# Design review: a minibinder for a cyanobacterial helix-turn-helix protein

The target was a helix-turn-helix domain protein from Cyanobacteriota, possibly a single domain of the full protein.

Target sequence: MYQVKVRVREICQERNWSINELCRRSGVSYTTVRRYASQSMAKIDMDAICRIKQTFGCSWEELLELQGDDSFDE

Its binding site combined hydrophobic patches on helices and strands with an exposed strand edge and several acidic side chains.

Starting binder, 94 residues: HSIEELIERIEDAIEELYKFFKSNGKKDVDAELLVPLVKILKKLKKLERANGDPKKARKPVKPSAKFLDNYVLDVYGDEELKEVVRKLWEKILQ

In silico complex, binder last:
């Protein structure tokens, strides 16, 4: 089964932001951001990831990654 | 459709899912609803990057209508969500 990883750690590193800086800018709680930074999710708070996406100014493709089987056949 | 246009349509589909859940007061979304959209996005971005390599650009990426129809059929038990997903797939395939 696939899970979705929110690439908050990678993008914060690219921007030289701490997790706290992302929380301050996005208004998303530290607990939520830390959870997305540390693990993939089976359930996703769409409001939180939309706020994070807007804060980063990135695309959904840049923000989201699949974790699981990547041998998907077309 | 161009690769860039298909990417934009899929990005828009994710935004429409967000609007649907927000307007219905649902906070958490099962990631399985996002998986096929993210899969298609990753394939399209890979092909977009390969446009600087003509060999990789020779395989157009087109979301399979059968795959998308099966996803819509598998999202059942909530008729409003099923209809939203079906309309989003129609936009992507158009």
């Amino acid at each position: 089964m696939y899970q979705v990883k929110v690439r908050v750690r990678e993008i914060c590193q690219e921007r030289n932001w701490s997790i706290n800086e992302l929380c301050r800018r996005s208004g998303v709680s530290y607990t939520t951001v830390r959870r997305y930074a540390s693990q993939s999710m089976a359930k996703i708070d769409m409001d939180a990831i939309c706020r994070i996406k807007q804060t980063f100014g990135c695309s959904w493709e840049e923000l989201l990654e699949l974790q699981g089987d990547d041998s998907f056949d077309e | 459709h161009s690769i860039e246009e298909l990417i934009e349509r899929i990005e828009d589909a994710i935004e429409e899912l967000y609007k649907f859940f927000k307007s219905n007061g649902k906070k958490d979304v099962d990631a399985e609803l996002l998986v096929p959209l993210v899969k298609i996005l990753k394939k399209l971005k890979k092909l977009e990057r390969a446009n600087g390599d003509p060999k990789k650009a020779r395989k157009p990426v087109k979301p399979s209508a059968k795959f998308l129809d099966n996803y819509v059929l598998d999202v059942y038990g909530d008729e409003e969500l099923k209809e939203v997903v079906r309309k989003l797939w129609e936009k992507i395939l158009q």

The binder's first helix lay against target Trp60 and Met46, its short strand paired with target Ile44, and its second helix covered target Glu61, Leu64 and Leu66. All structures and binding changes were computed predictions, not measurements. Each candidate carried substitutions in the current lead, meaning the best binder up to that point.

## 1. Lys55→Arg

With Lys55→Arg, predicted binding came out about equal to the starting design, which remained the current lead. Neither side chain made steady target contact from this third-helix position. Elsewhere, binder Lys43 lost its packing against target Phe72 at no evident cost.

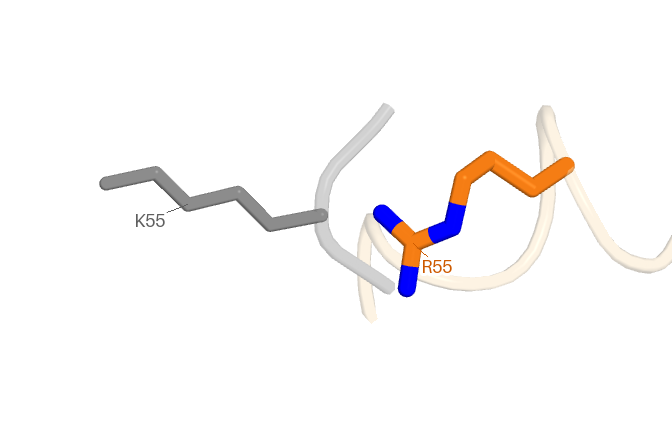
Lys55→Arg, with the old binder overlaid on the new pose, the old side chain gray and the new one orange; target residues, blue in close-ups, are too distant to appear. Each close-up shows one of several predicted models, with close polar atoms joined by dashes; some don't hold up in repeat predictions, and the text doesn't count them.

## 2. Lys42→Pro

The Lys42→Pro mutant looked like a large step backward in the prediction and was dropped. From the second helix, lysine had formed a salt bridge with target Glu61 and hydrogen bonds to the backbone of target Glu61 and Leu64. The mutant could not be placed reliably on the target. Proline offers none of those bonds and may also have distorted the helix.

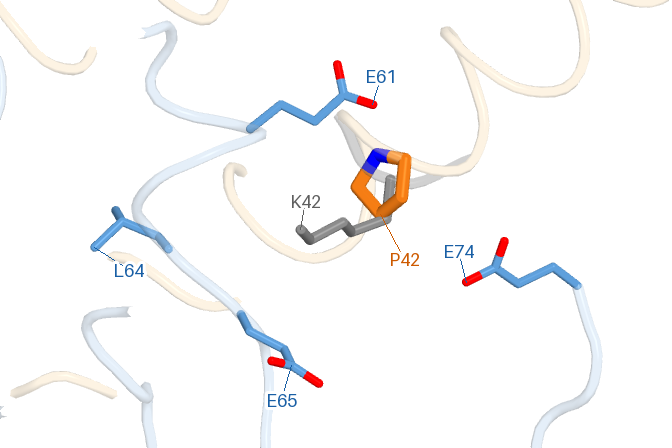
Lys42→Pro beside target Glu61, Leu64, Glu65 and Glu74.

## 3. Ala31→Val

The Ala31→Val variant was predicted to bind worse and was set aside. Alanine, at the start of the second helix, had nestled against target Val4, Ala42 and Ile44, sharing a backbone hydrogen bond with Ala42. The new pose was uncertain, but branched valine was plausibly too bulky for that space.

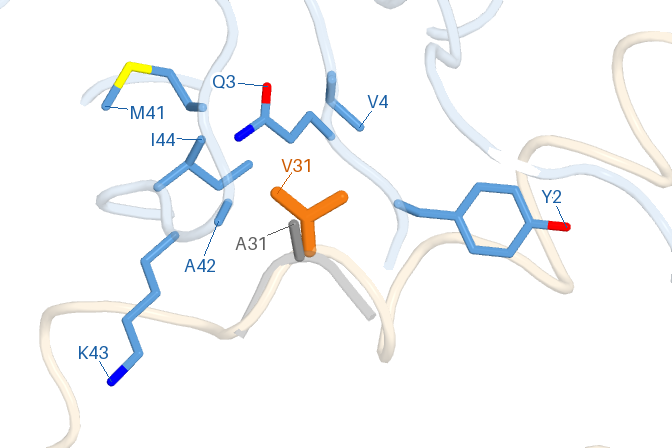
Ala31→Val among target Val4, Ala42, Ile44 and their neighbors.

## 4. Asp30→Ser + Lys42→Ala

With Asp30→Ser + Lys42→Ala, modelled binding came out far weaker, and the current lead stood. The pair removed two salt bridges, from binder Asp30 in the strand to target Lys43 and from binder Lys42 to target Glu61, and no dependable pose emerged. Losing the lysine's bonds would fit the earlier proline result, although the two substitutions were not separated.

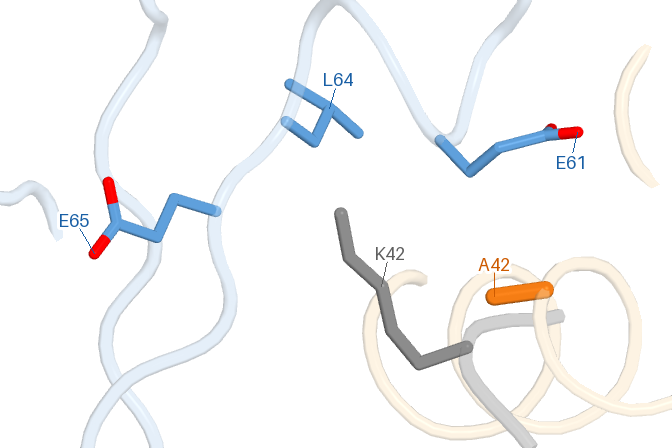
Lys42→Ala beside target Glu61, Leu64 and Glu65.

## 5. Ala31→Val + Val35→Gln

The Ala31→Val + Val35→Gln mutant looked like a step backward in predicted binding and was not kept. Binder Val35, in the second helix, had rested on target Tyr2 and Leu66, a surface unlikely to suit polar glutamine. However, the complex was poorly defined, and Ala31→Val had already been unfavorable alone, so glutamine's own effect remained unclear.

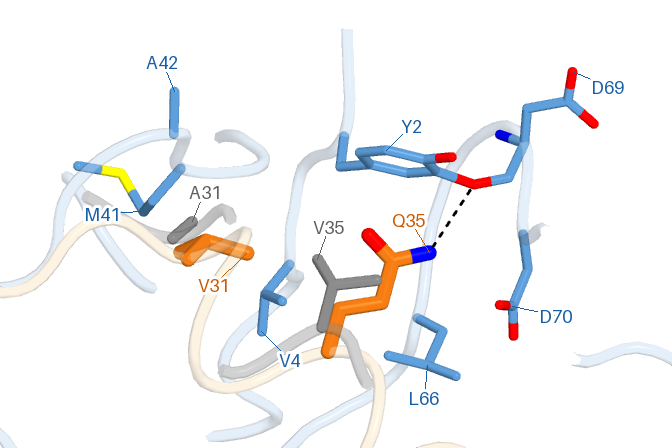
Ala31→Val + Val35→Gln near target Tyr2, Val4, Ala42 and Leu66.

## 6. Lys27→Gln + Val29→Ile

The Lys27→Gln + Val29→Ile variant was expected to bind better and became the current lead. Binder loop position 27 and strand position 29 kept their backbone hydrogen bonds to target Met46 and Ile44, respectively. Isoleucine, one carbon larger than valine, packed against target Ile44 as well as Met46.

That fuller packing may have helped, but neither substitution was tested alone. The gain came even though binder Glu15 lost its salt bridge to target Lys53 and its packing on target Trp60, and binder Leu34 lost touch with target Met46.

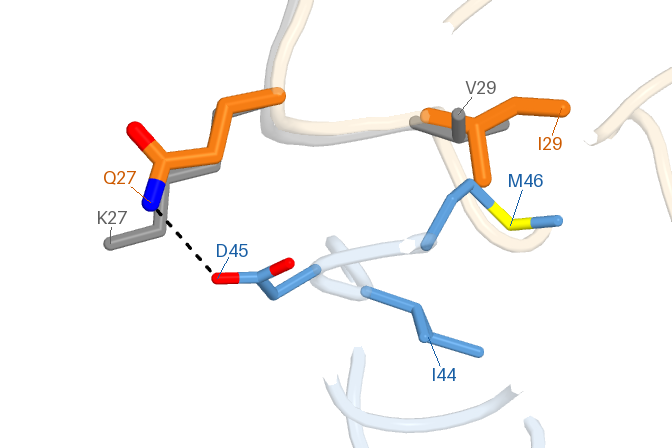
Lys27→Gln + Val29→Ile alongside target Ile44, Asp45 and Met46.

## 7. Lys45→Arg

With Lys45→Arg, computed binding came out weaker than for the current lead, so lysine stayed. It had leaned on target Glu61 from the second helix. Arginine preserved the charge yet gave no trustworthy pose, and the contacts did not explain why.

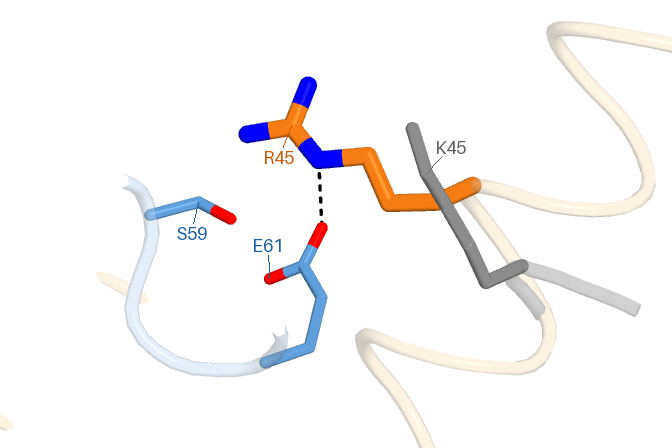
Lys45→Arg near target Ser59 and Glu61.

## 8. Lys39→Tyr

The Lys39→Tyr mutant looked like an improvement in the prediction and was carried forward. In the current lead, this second-helix lysine had touched target Tyr2 and Leu66. Tyrosine kept both contacts, added packing on target Phe72 and Asp73, and hydrogen-bonded to the side chain and backbone of Asp73. Its ring and hydroxyl seemed well matched to this aromatic, acidic stretch.

Binder Lys43 also gained a salt bridge to target Asp73, while binder Phe67 and Glu15 gained packing on target Phe72 and Trp60, respectively.

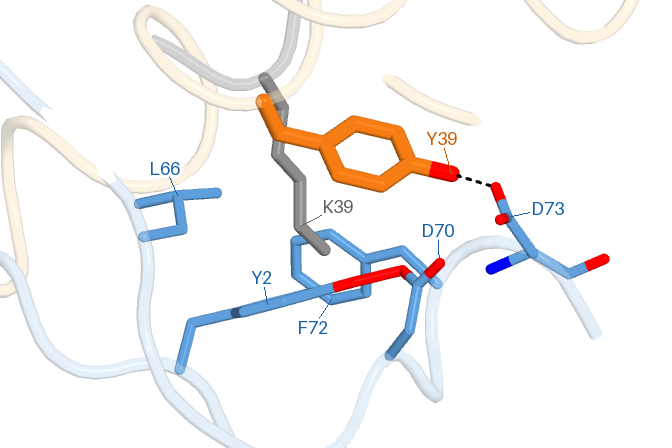
Lys39→Tyr with target Tyr2, Leu66, Phe72 and Asp73.

## 9. Glu11→Pro + Phe67→Asn

The Glu11→Pro + Phe67→Asn variant was predicted to bind far worse and was discarded. Binder Glu11 had hydrogen-bonded to the backbone of target Trp60 and Glu61, while binder Phe67, in the third helix, had met target Phe72. With no reliable pose, the cause could have been either lost interaction or proline's disturbance of the first helix.

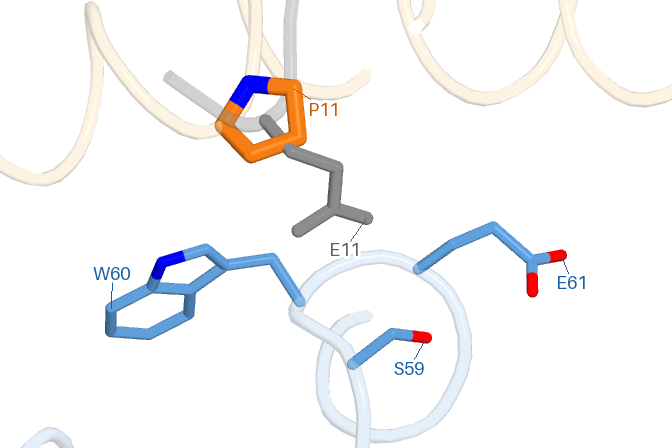
Glu11→Pro beside target Ser59, Trp60 and Glu61.

## 10. Gln27→Phe + Lys43→Asn

With Gln27→Phe + Lys43→Asn, predicted binding came out about equal, leaving the current lead in place. Phenylalanine kept the loop's backbone bond to target Met46 and added packing on target Asp47. Meanwhile, target Asp73 lost its salt bridge from binder position 43, along with packing and a hydrogen bond from binder Tyr39. Gains and losses may have cancelled, or each may have mattered little.

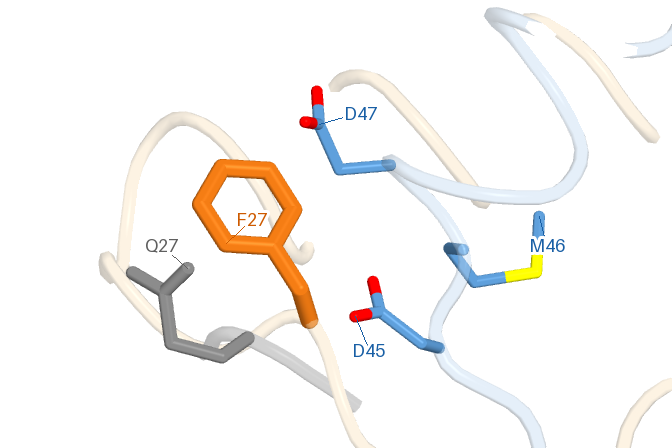
Gln27→Phe near target Asp45, Met46 and Asp47.

## 11. Leu41→Lys

The Leu41→Lys mutant looked like a major setback in modelled binding and went no further. Leucine had packed from the second helix against target Trp60 and Glu61. The mutant found no convincing pose, perhaps because it put a charge where a nonpolar side chain had covered the tryptophan.

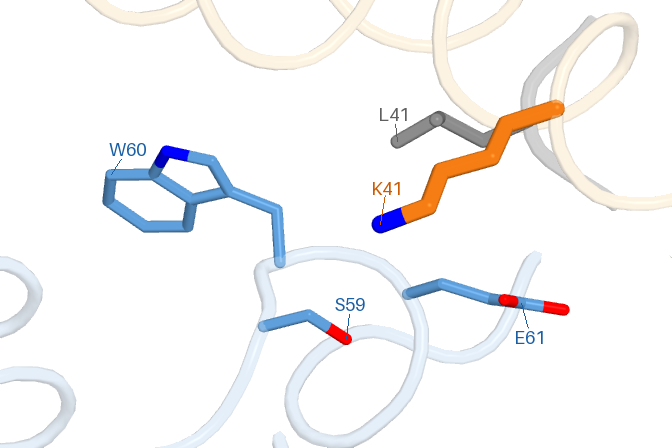
Leu41→Lys beside target Ser59, Trp60 and Glu61.

## 12. Asp30→His

The Asp30→His variant was expected to bind about equally and was not adopted. The binder strand traded a salt bridge with target Lys43 for packing against it, and binder Tyr39 lost a hydrogen bond to target Asp73. The bridge thus appeared replaceable, making Lys42→Ala the likelier cause of the drop in candidate 4.

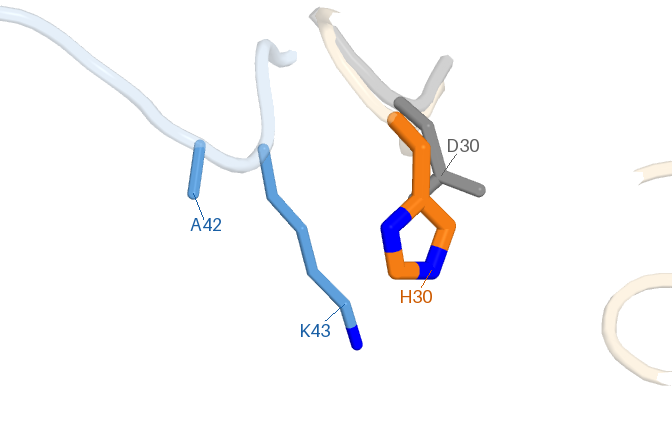
Asp30→His next to target Ala42 and Lys43.

## 13. Val38→Ala

With Val38→Ala, computed binding came out far weaker, so valine was retained. From the second helix it had spanned target Leu64 and Leu66, whereas alanine reached only Leu66. Binder Ala31 also lost contact with target Val4, and binder Lys42 lost its packing on target Glu61 and its bond to that residue's backbone. An underfilled hydrophobic patch probably loosened the surrounding interface.

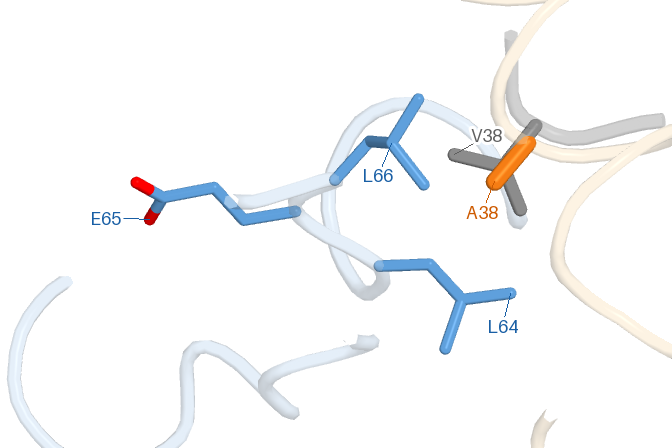
Val38→Ala facing target Leu64, Glu65 and Leu66.

## 14. Pro63→Arg

The Pro63→Arg mutant looked like a gain in predicted binding and became the current lead. Proline had made no steady target contact from the third helix, while arginine packed on target Glu74 and formed a salt bridge with it. Binder Tyr71 lost contact with target Phe72. A long, positive side chain plausibly suited the target's acidic end, and removing proline may also have steadied the helix.

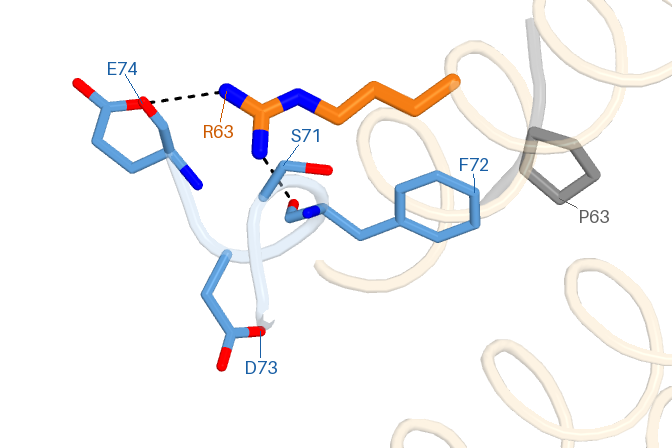
Pro63→Arg, with the old binder overlaid on the new pose, near target Ser71, Phe72, Asp73 and Glu74.

## 15. Glu11→Leu

The Glu11→Leu variant was predicted to bind far worse and was rejected. Its placement on the target was uncertain. Leucine is comfortable in helices but cannot reproduce glutamate's hydrogen bonds to the backbone of target Trp60 and Glu61. Losing those bonds could explain both this result and the one involving proline here.

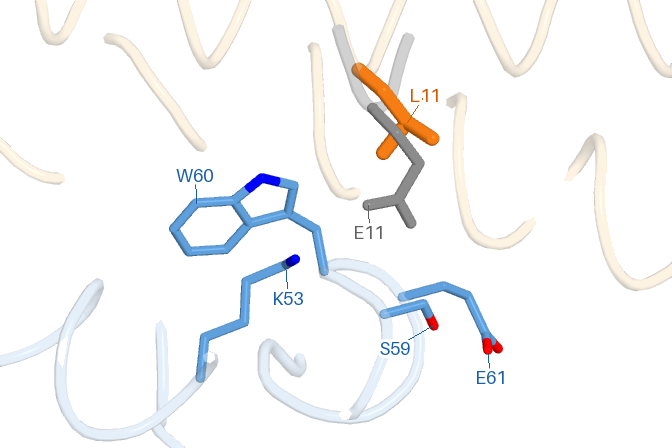
Glu11→Leu near target Lys53, Ser59, Trp60 and Glu61.

## 16. Ile29→Phe

With Ile29→Phe, modelled binding came out about level with the current lead, and isoleucine stayed. Phenylalanine preserved the strand's backbone bond and lay against target Ile44 and Met46. Binder Phe21 and Tyr39 gained contacts with target Met46 and Tyr2, respectively, but binder Tyr18 let go of target Asp47 and binder Asp28 of target Ile44. The ring apparently fitted without net benefit.

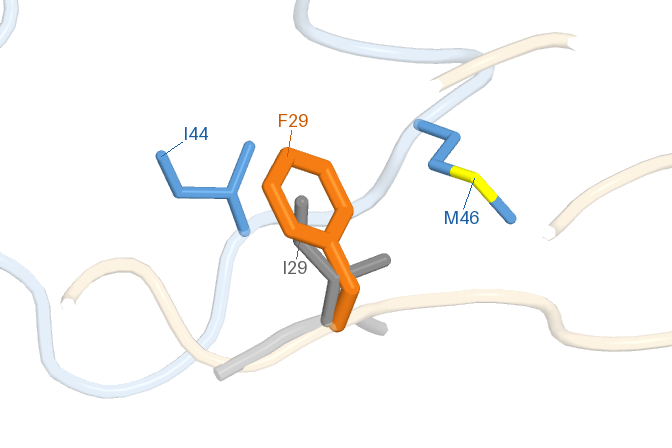
Ile29→Phe alongside target Ile44 and Met46.

## 17. Glu15→Arg

The Glu15→Arg mutant looked like a step backward in the prediction and was left behind. In the current lead, this first-helix glutamate had formed a salt bridge with target Lys53 and both packed against and hydrogen-bonded to target Trp60. Arginine held no steady contact, and binder Glu11 lost its bonds to the target backbone. Repulsion from target Lys53 may have unsettled this part of the helix.

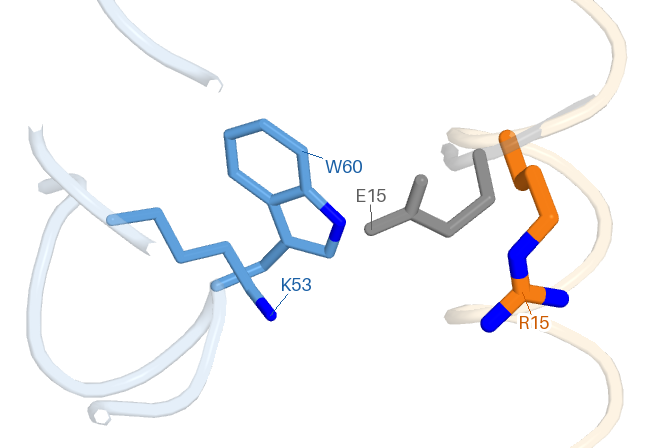
Glu15→Arg near target Lys53 and Trp60.

## 18. Tyr18→Phe

The Tyr18→Phe variant was expected to bind better and was kept. Tyrosine, in the first helix, had touched target Met46, Asp47 and Cys50, hydrogen-bonding to Asp47. Without the hydroxyl, the ring exchanged Asp47 for target Ile49 and Trp60. Binder Phe21 and Lys22 also gained packing on target Met46, as did binder Tyr39 on target Tyr2. Better hydrophobic burial probably outweighed losing both the hydrogen bond and the salt bridge from binder Glu15 to target Lys53.

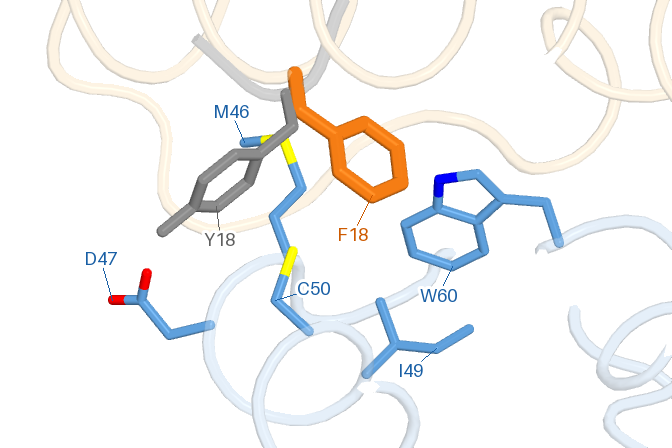
Tyr18→Phe among target Met46, Asp47, Ile49, Cys50 and Trp60.

## The final design

Candidate 18 was the best overall, carrying Tyr18→Phe + Lys27→Gln + Val29→Ile + Lys39→Tyr + Pro63→Arg. Its interface was modelled with confidence, and its predicted binding was far better than the starting design's.

Final sequence: HSIEELIERIEDAIEELFKFFKSNGKQDIDAELLVPLVYILKKLKKLERANGDPKKARKPVKRSAKFLDNYVLDVYGDEELKEVVRKLWEKILQ

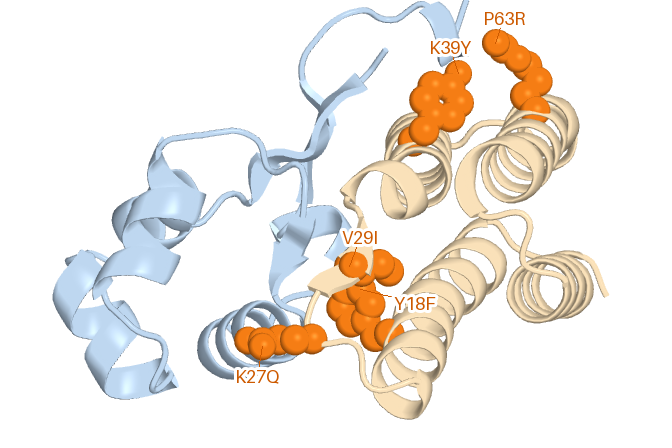
The final complex, with the target pale blue, the binder pale orange and side chains that differ from the start as orange spheres.

## What this target wants from a binder

The predictions favored a closely fitted hydrophobic core: binder Phe18 against target Met46, Ile49 and Trp60, binder Leu41 on target Trp60, and binder Val38 across target Leu64 and Leu66. At the target's strand edge, they preferred small alanine at binder position 31 and accepted isoleucine or phenylalanine at 29. Binder positions 27 and 30 tolerated change.

Around that core, they favored binder Glu11 and Lys42 as hydrogen-bonding anchors to the target backbone, with binder Tyr39 and Arg63 engaging the target's end from Phe72 to Glu74.

They argued against replacing either anchor, enlarging binder Ala31, shrinking Val38, putting a charge at position 41 or reversing the charge at 15. Even the conservative swap of binder Lys45 for arginine weakened predicted binding.